# Side-chain swaps at a nanobody interface with a YaeQ family protein

The target, a YaeQ family protein from Planctomycetota, has the sequence: MRMGFEVSVNDYDRELYTTFKTVLEQREGESSVHVLLKVLAVAIYYEPGIVIEPVDVDPQYRPDLLVRDVSGFPKLWIECGQVTTTKLDKLASRYPDAAIAVVKRYPREVDNLYERVEKEVRRPWGITYVSFSPDFVDTAANHVSGKNTCVTILSGNEFQLVINDVHYETALYRKSHEAPGYRGKRSP

The starting binder is a 125-residue nanobody: DVQLVESGGGLVQPGGSLRLSCAASGRTISTYDMGWFRQAPGKEREFVVAILSNGDTYDAVSLEGRFTISRDNAKNTVYLQINSLRPEDTAVYYCASGRPNYYRPPFLKGSYDYWGQGTLVTVSS

In silico complex, binder last:
Amino acid sequence: MRMGFEVSVNDYDRELYTTFKTVLEQREGESSVHVLLKVLAVAIYYEPGIVIEPVDVDPQYRPDLLVRDVSGFPKLWIECGQVTTTKLDKLASRYPDAAIAVVKRYPREVDNLYERVEKEVRRPWGITYVSFSPDFVDTAANHVSGKNTCVTILSGNEFQLVINDVHYETALYRKSHEAPGYRGKRSP
Amino acid sequence: DVQLVESGGGLVQPGGSLRLSCAASGRTISTYDMGWFRQAPGKEREFVVAILSNGDTYDAVSLEGRFTISRDNAKNTVYLQINSLRPEDTAVYYCASGRPNYYRPPFLKGSYDYWGQGTLVTVSS
Repeated sequence: MRMGFEVSVNDYDRELYTTFKTVLEQREGESSVHVLLKVLAVAIYYEPGIVIEPVDVDPQYRPDLLVRDVSGFPKLWIECGQVTTTKLDKLASRYPDAAIAVVKRYPREVDNLYERVEKEVRRPWGITYVSFSPDFVDTAANHVSGKNTCVTILSGNEFQLVINDVHYETALYRKSHEAPGYRGKRSP
Repeated sequence: DVQLVESGGGLVQPGGSLRLSCAASGRTISTYDMGWFRQAPGKEREFVVAILSNGDTYDAVSLEGRFTISRDNAKNTVYLQINSLRPEDTAVYYCASGRPNYYRPPFLKGSYDYWGQGTLVTVSS
């Protein structure tokens, strides 16, 4: 089923204020939750040139979203919802300079995958995670229709979605892996 | 249009010090992630240090703390202080800028969308 989205993106941390319009093909067996996760991921990770479900990126795998660098190589590879550690391990190996982002519904889904990635992926430090409060995605997905008007507002870890005039708020839950060759220091 | 212009490279003696500068235009450095990478002859471009928009820093452990990043927001300029220079530090040093997203790893080239043309540092053997 074809679904139209017009999204006003308001990211106060980046001073990014833009509108993107897209038509998504809801595939057979694809939930409205997964469709909404892709739209939310565009809002969170937006930059010019972001594309949804491009073909011919990898001979084996297709991203949910992708940003390419100026040379056309993967720069940011985004997976929404279910993703295997086998896929993540191969992506991290094939695209060592690309950031890999995983977008999940809620923190337990992130923590479950995070724990498996720590054990099963050889180069996990390029992988990061984001999710929402436990009921946010599932309840907002009930308002996804054939045509959708969305406003997203991001400031710090506070995220707001207005979808078809219904307002939802959430905190973002984010996670990353320790990188043994790199040392972080907090600002004083 | 974002531009990053490195300067301060040159020929230095082992054990010496050098400060590189990266002057930015078209982007306010205090609200973006800024990084330094280097590329030695015949090698891949590698991460050196970064300063995130929130002021947090990252460095490569293999460089043993010899590389320090700082910024001067009034001059819109990022600095790389290199101490205890070694012949293996000979490389072209690149400044990079990326949109602030502190969950995007700063040591990945893919986290940055603008790059300078580089400045050459040569450490005599």

The site has two main parts. Target residues G181 to S187 run alongside the binder's CDR2 and adjoining framework, paired through backbone hydrogen bonds. CDR3 covers a patch formed by target L76, A99, W125, G126 and T128, bordered by the charged R14, E47, K75, D97 and R174. Numbering is sequential along each chain and follows no antibody scheme.

All structures and outcomes are computed, and none has been checked by experiment. Each mutant is built on, and compared with, the best design so far, called the reference.

## T57D

Binder T57, in CDR2, pairs its backbone with that of target K185. The swap to aspartate is predicted to be deleterious. The backbone bond survives, but the neighbouring binder D56 loses its contacts with target R186 and S187. Threonine suits extended backbones better than aspartate does, so the swap may unsettle this stretch.

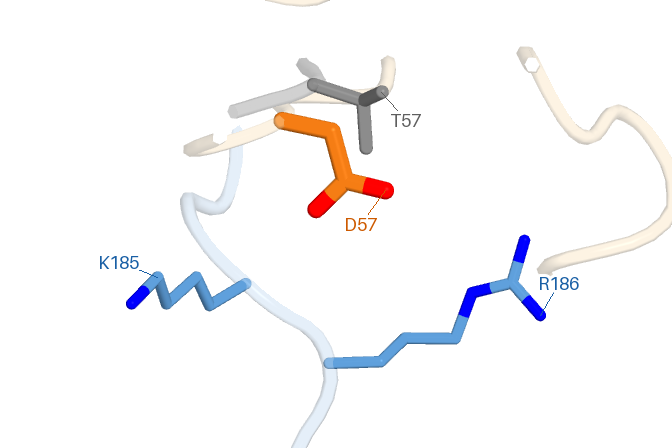
T57D beside target K185 and R186, with the old side chain in gray, the new one in orange and target residues in blue. In every panel, a dashed line is a polar contact in that particular model; a bond that most other predictions lack is treated as absent in the text.

## D113Y

Binder D113, in CDR3, lies near target E47, another negative charge. Tyrosine here is predicted to be neutral, and the reference stands. The ring rests against target E47 and K75, but neither this packing nor relief of the apparent repulsion yields a net gain.

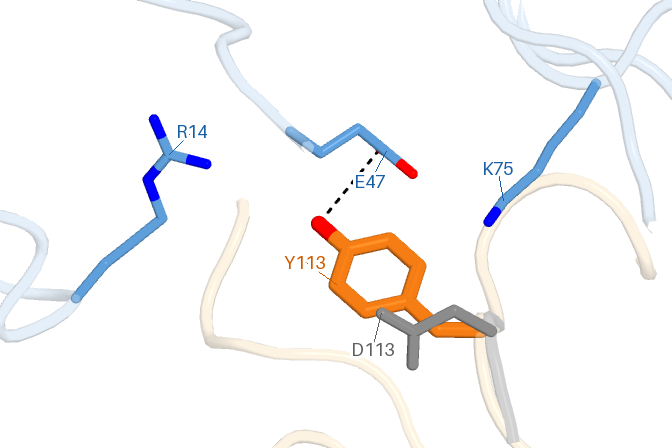
D113Y with target R14, E47 and K75.

## L108F

Binder L108, in CDR3, sits against target A99. With phenylalanine, predicted affinity is much lower. The ring meets target D97, A98 and G126 instead, and other loop contacts shift: binder P100 leaves target R14, while binder Y103 trades its backbone bond to T128 for contacts with E47 and L76. The ring is probably too bulky for leucine's place.

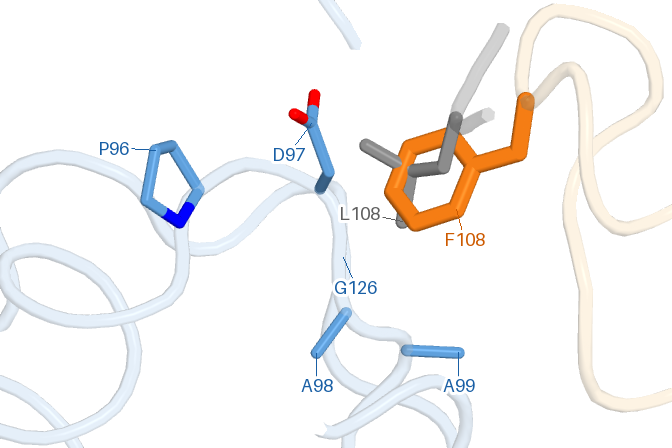
L108F with target P96 to A99 and G126.

## R99Q

Binder R99, in CDR3, touches target E47 but also brings its positive charge close to target R14. Glutamine is predicted to be beneficial, and this mutant becomes the reference. Q99 lies against R14 and hydrogen-bonds to it. The likely gain comes from replacing a repelling charge with a neutral amide that can accept a bond from arginine.

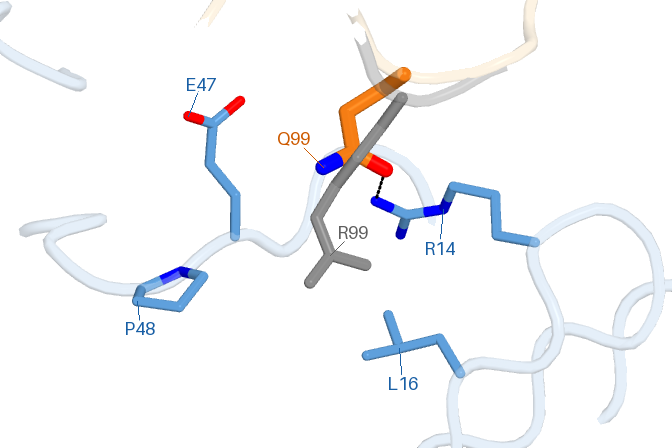
R99Q with target R14, L16, E47 and P48.

## G110S

Binder G110, in CDR3, makes a main-chain hydrogen bond with the backbone of target D97. Serine is expected to hurt. It touches target K75 and still bonds to the D97 backbone, but the direct pairing of the main chains is gone. That pairing may depend on glycine's small size or conformational freedom.

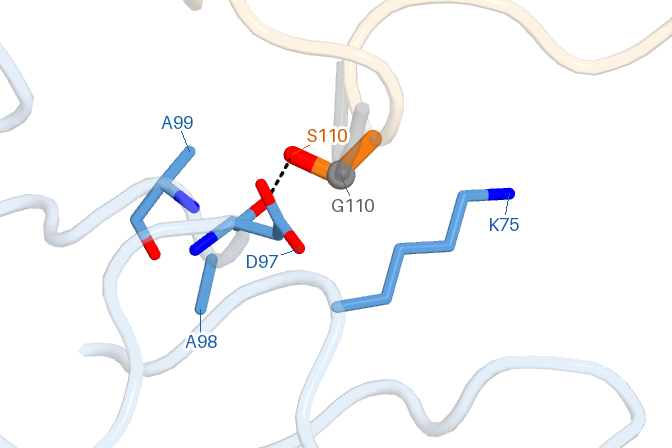
G110S with target K75 and D97 to A99.

## D56N

Binder D56, in CDR2, leans on target R186 and hydrogen-bonds to the backbone of S187. Asparagine leaves predicted affinity about the same and is not retained. N56 keeps the R186 contact without the S187 bond, suggesting that neither that bond nor the negative charge contributes much.

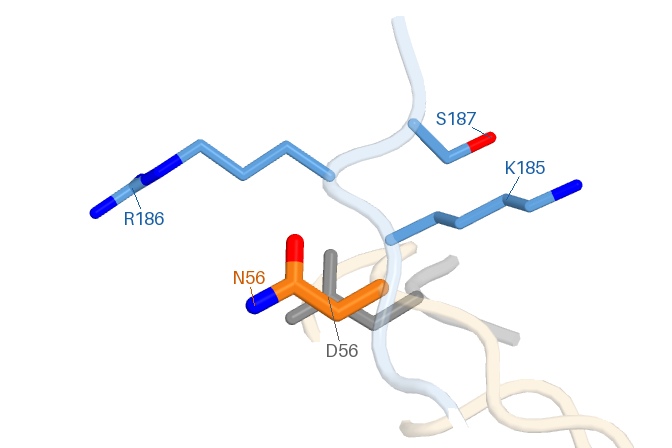
D56N with target K185, R186 and S187.

## Y102W

Binder Y102, in CDR3, rests against target R174. The tryptophan mutant is level with the reference by the score and is set aside. The larger ring also reaches target Y45, T128, Y129 and V130, but binder Q99 and P100 lose hold of target R14. The gains and losses may cancel.

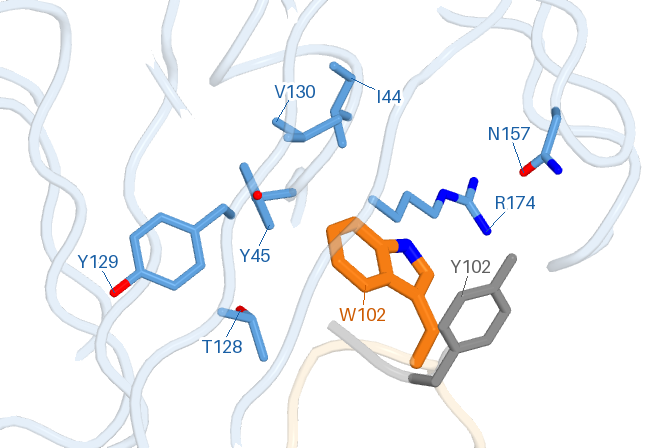
Y102W with target residues including Y45, T128, Y129, V130 and R174.

## N101Y

Binder N101, in CDR3, has no consistent partner on the target. Tyrosine is expected to help, making R99Q/N101Y the reference. Y101 lies against target R14 and E47, and new hydrogen bonds join binder Y102 to target Y45 and binder Y103 to target R14 and E47. Binder Q99 and P100 give up R14, so the benefit plausibly comes from a reorganised loop as well as the added ring.

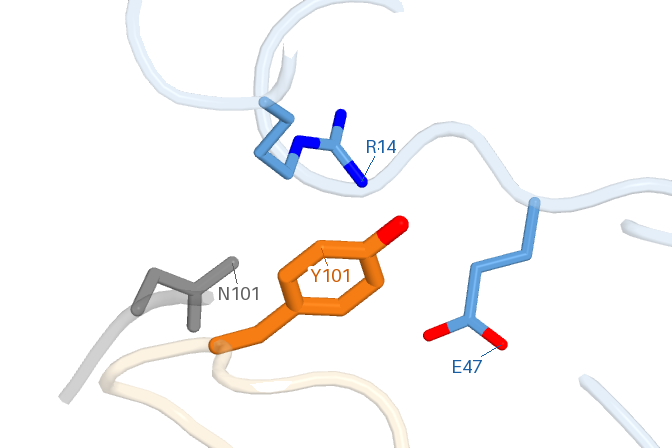
N101Y with target R14 and E47.

## Y58N

Binder Y58, in CDR2, covers target G184. The asparagine mutant is inferior by the score, although N58 gains a hydrogen bond to the backbone of target R183. Glycine leaves the backbone exposed for a flat ring to lie on, and a small amide probably cannot replace that cover.

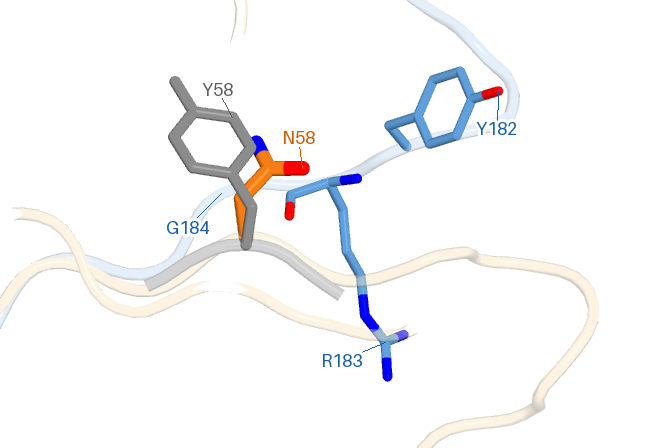
Y58N with target Y182, R183 and G184.

## D56N on R99Q/N101Y

In this reference, binder D56 still contacts target R186 and the S187 backbone. Asparagine is predicted to be harmless but offers no advantage, so aspartate stays. Both contacts persist this time, as might be expected of an amide with nearly the same shape as the acid.

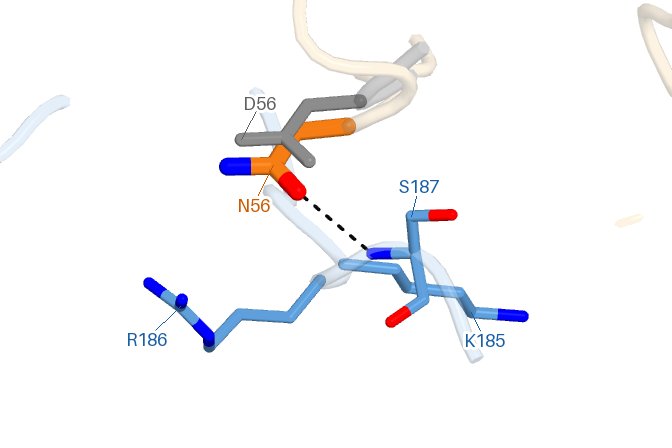
D56N in the R99Q/N101Y background, with target K185 to S187.

## Y103L

Binder Y103, in CDR3, hydrogen-bonds to target R14 and E47 and touches Y45 and L76. Predicted affinity is higher with leucine, and R99Q/N101Y/Y103L becomes the reference. L103 fits against target R14 and Y45 without the tyrosine's hydrogen bonds. Binder Y101 releases R14, and binder Y102 loses its bond to Y45.

CDR1 now joins in: binder T31 and Y32 both contact target R14, and Y32 bonds to its backbone. The smaller side chain may let the binder settle more closely around this arginine, outweighing the lost bonds.

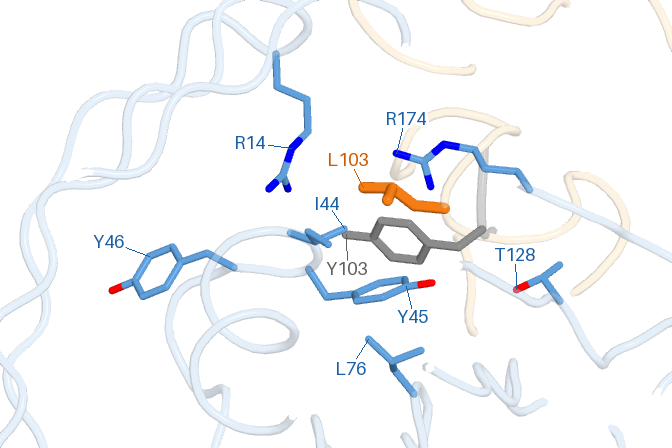
Y103L with target residues including R14, Y45, L76 and T128.

## R104L

Binder R104, in CDR3, forms a salt bridge with target E47 and lies across L76 and A99, near the positive K75. Leucine is predicted to be harmful. It keeps the nonpolar contacts and adds target Y45, but the E47 bridge disappears, as does one between binder D113 and target K75. These charge pairs seem to be worth more than the extra packing and the backbone bonds gained nearby.

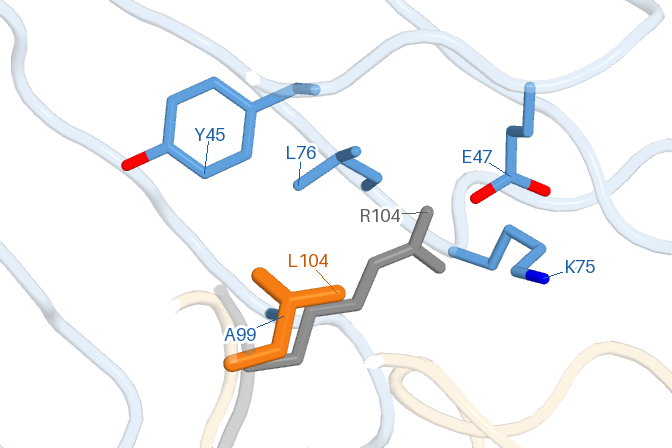
R104L with target Y45, E47, K75, L76 and A99.

## D56N on R99Q/N101Y/Y103L

Binder D56 again starts out against target R186, bonded to the S187 backbone. The swap to asparagine is predicted to be neutral, leaving the reference unchanged. N56 preserves both contacts, further evidence that charge matters little here despite the nearby arginine.

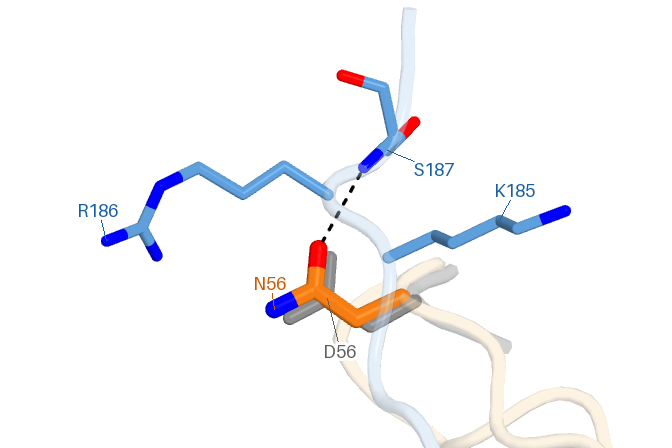
D56N in the R99Q/N101Y/Y103L background, with target K185 to S187.

## L108W

Binder L108 remains seated on target A99. The tryptophan mutant is far inferior by the score. W108 touches target A98, A99 and G126, but packing is lost between binder Y32 and target R14, binder Y58 and target Y182, and binder K109 and target D97. As with phenylalanine, a large ring appears to fit only by disturbing contacts elsewhere.

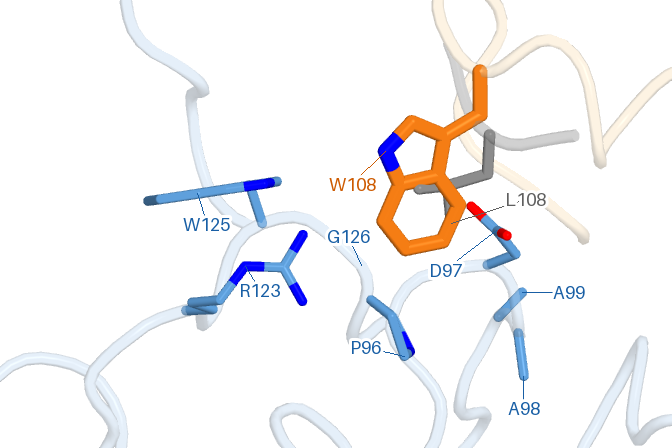
L108W with target residues including D97, A98, A99, W125 and G126.

## P105L

Binder P105, in CDR3, lies against target G126 and T128. Leucine lowers predicted affinity. It touches the same residues, and only the packing of binder Y58 on target Y182 is lost, so the contacts explain little. Proline's rigidity may help to hold the loop in shape.

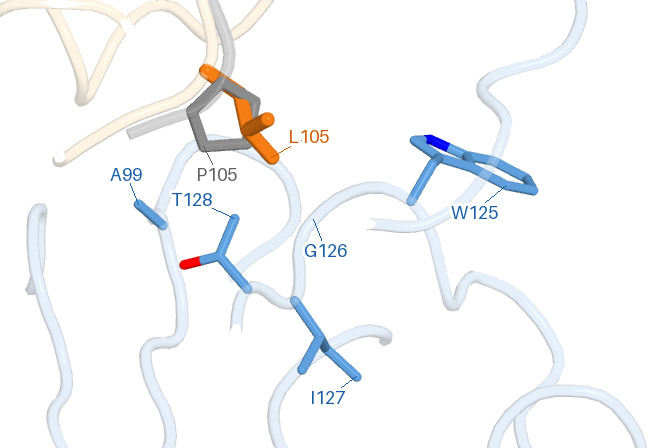
P105L with target A99 and W125 to T128.

## The resulting design and the target's preferences

The best design is R99Q/N101Y/Y103L, with a confidently modelled interface and much higher predicted affinity than the start. Its sequence is: DVQLVESGGGLVQPGGSLRLSCAASGRTISTYDMGWFRQAPGKEREFVVAILSNGDTYDAVSLEGRFTISRDNAKNTVYLQINSLRPEDTAVYYCASGQPYYLRPPFLKGSYDYWGQGTLVTVSS

In its model, binder Q99 and P100 again contact target R14, whereas binder Y101 has no steady partner. The contacts seen when a swap is introduced therefore need not persist.

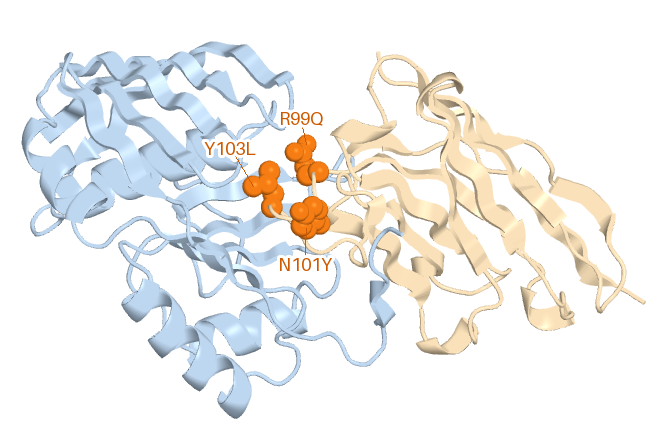
The whole final complex, with the target in pale blue, the binder in pale orange and the side chains that differ from the start as orange spheres.

Around target R14, the predictions favor uncharged binder residues: glutamine over arginine at 99, tyrosine over asparagine at 101 and leucine over tyrosine at 103, with T31 and Y32 contributing from CDR1. In the rest of CDR3, they favor arginine at 104 to pair with target E47, proline at 105, leucine at 108 against target A99, and glycine at 110 for backbone pairing with target D97.

Along target G181 to S187, the modelled interface rests on backbone bonds from binder T57, D59 and V61, with threonine preferred to aspartate at 57 and an aromatic ring to a small amide at 58. Binder F47 and F107 against target Y182, and the salt bridges from binder D59 to target R183 and binder K109 to target D97, appear in both the starting and final models, but no swap tests them. Binder positions 56, 102 and 113 tolerate the swaps tried without gaining from them.

Above all, the predictions argue against a large aromatic residue at binder position 108. They also disfavor a positive charge beside target R14, and giving up the E47 salt bridge or the loop's P105 or G110, even where the replacement adds contacts.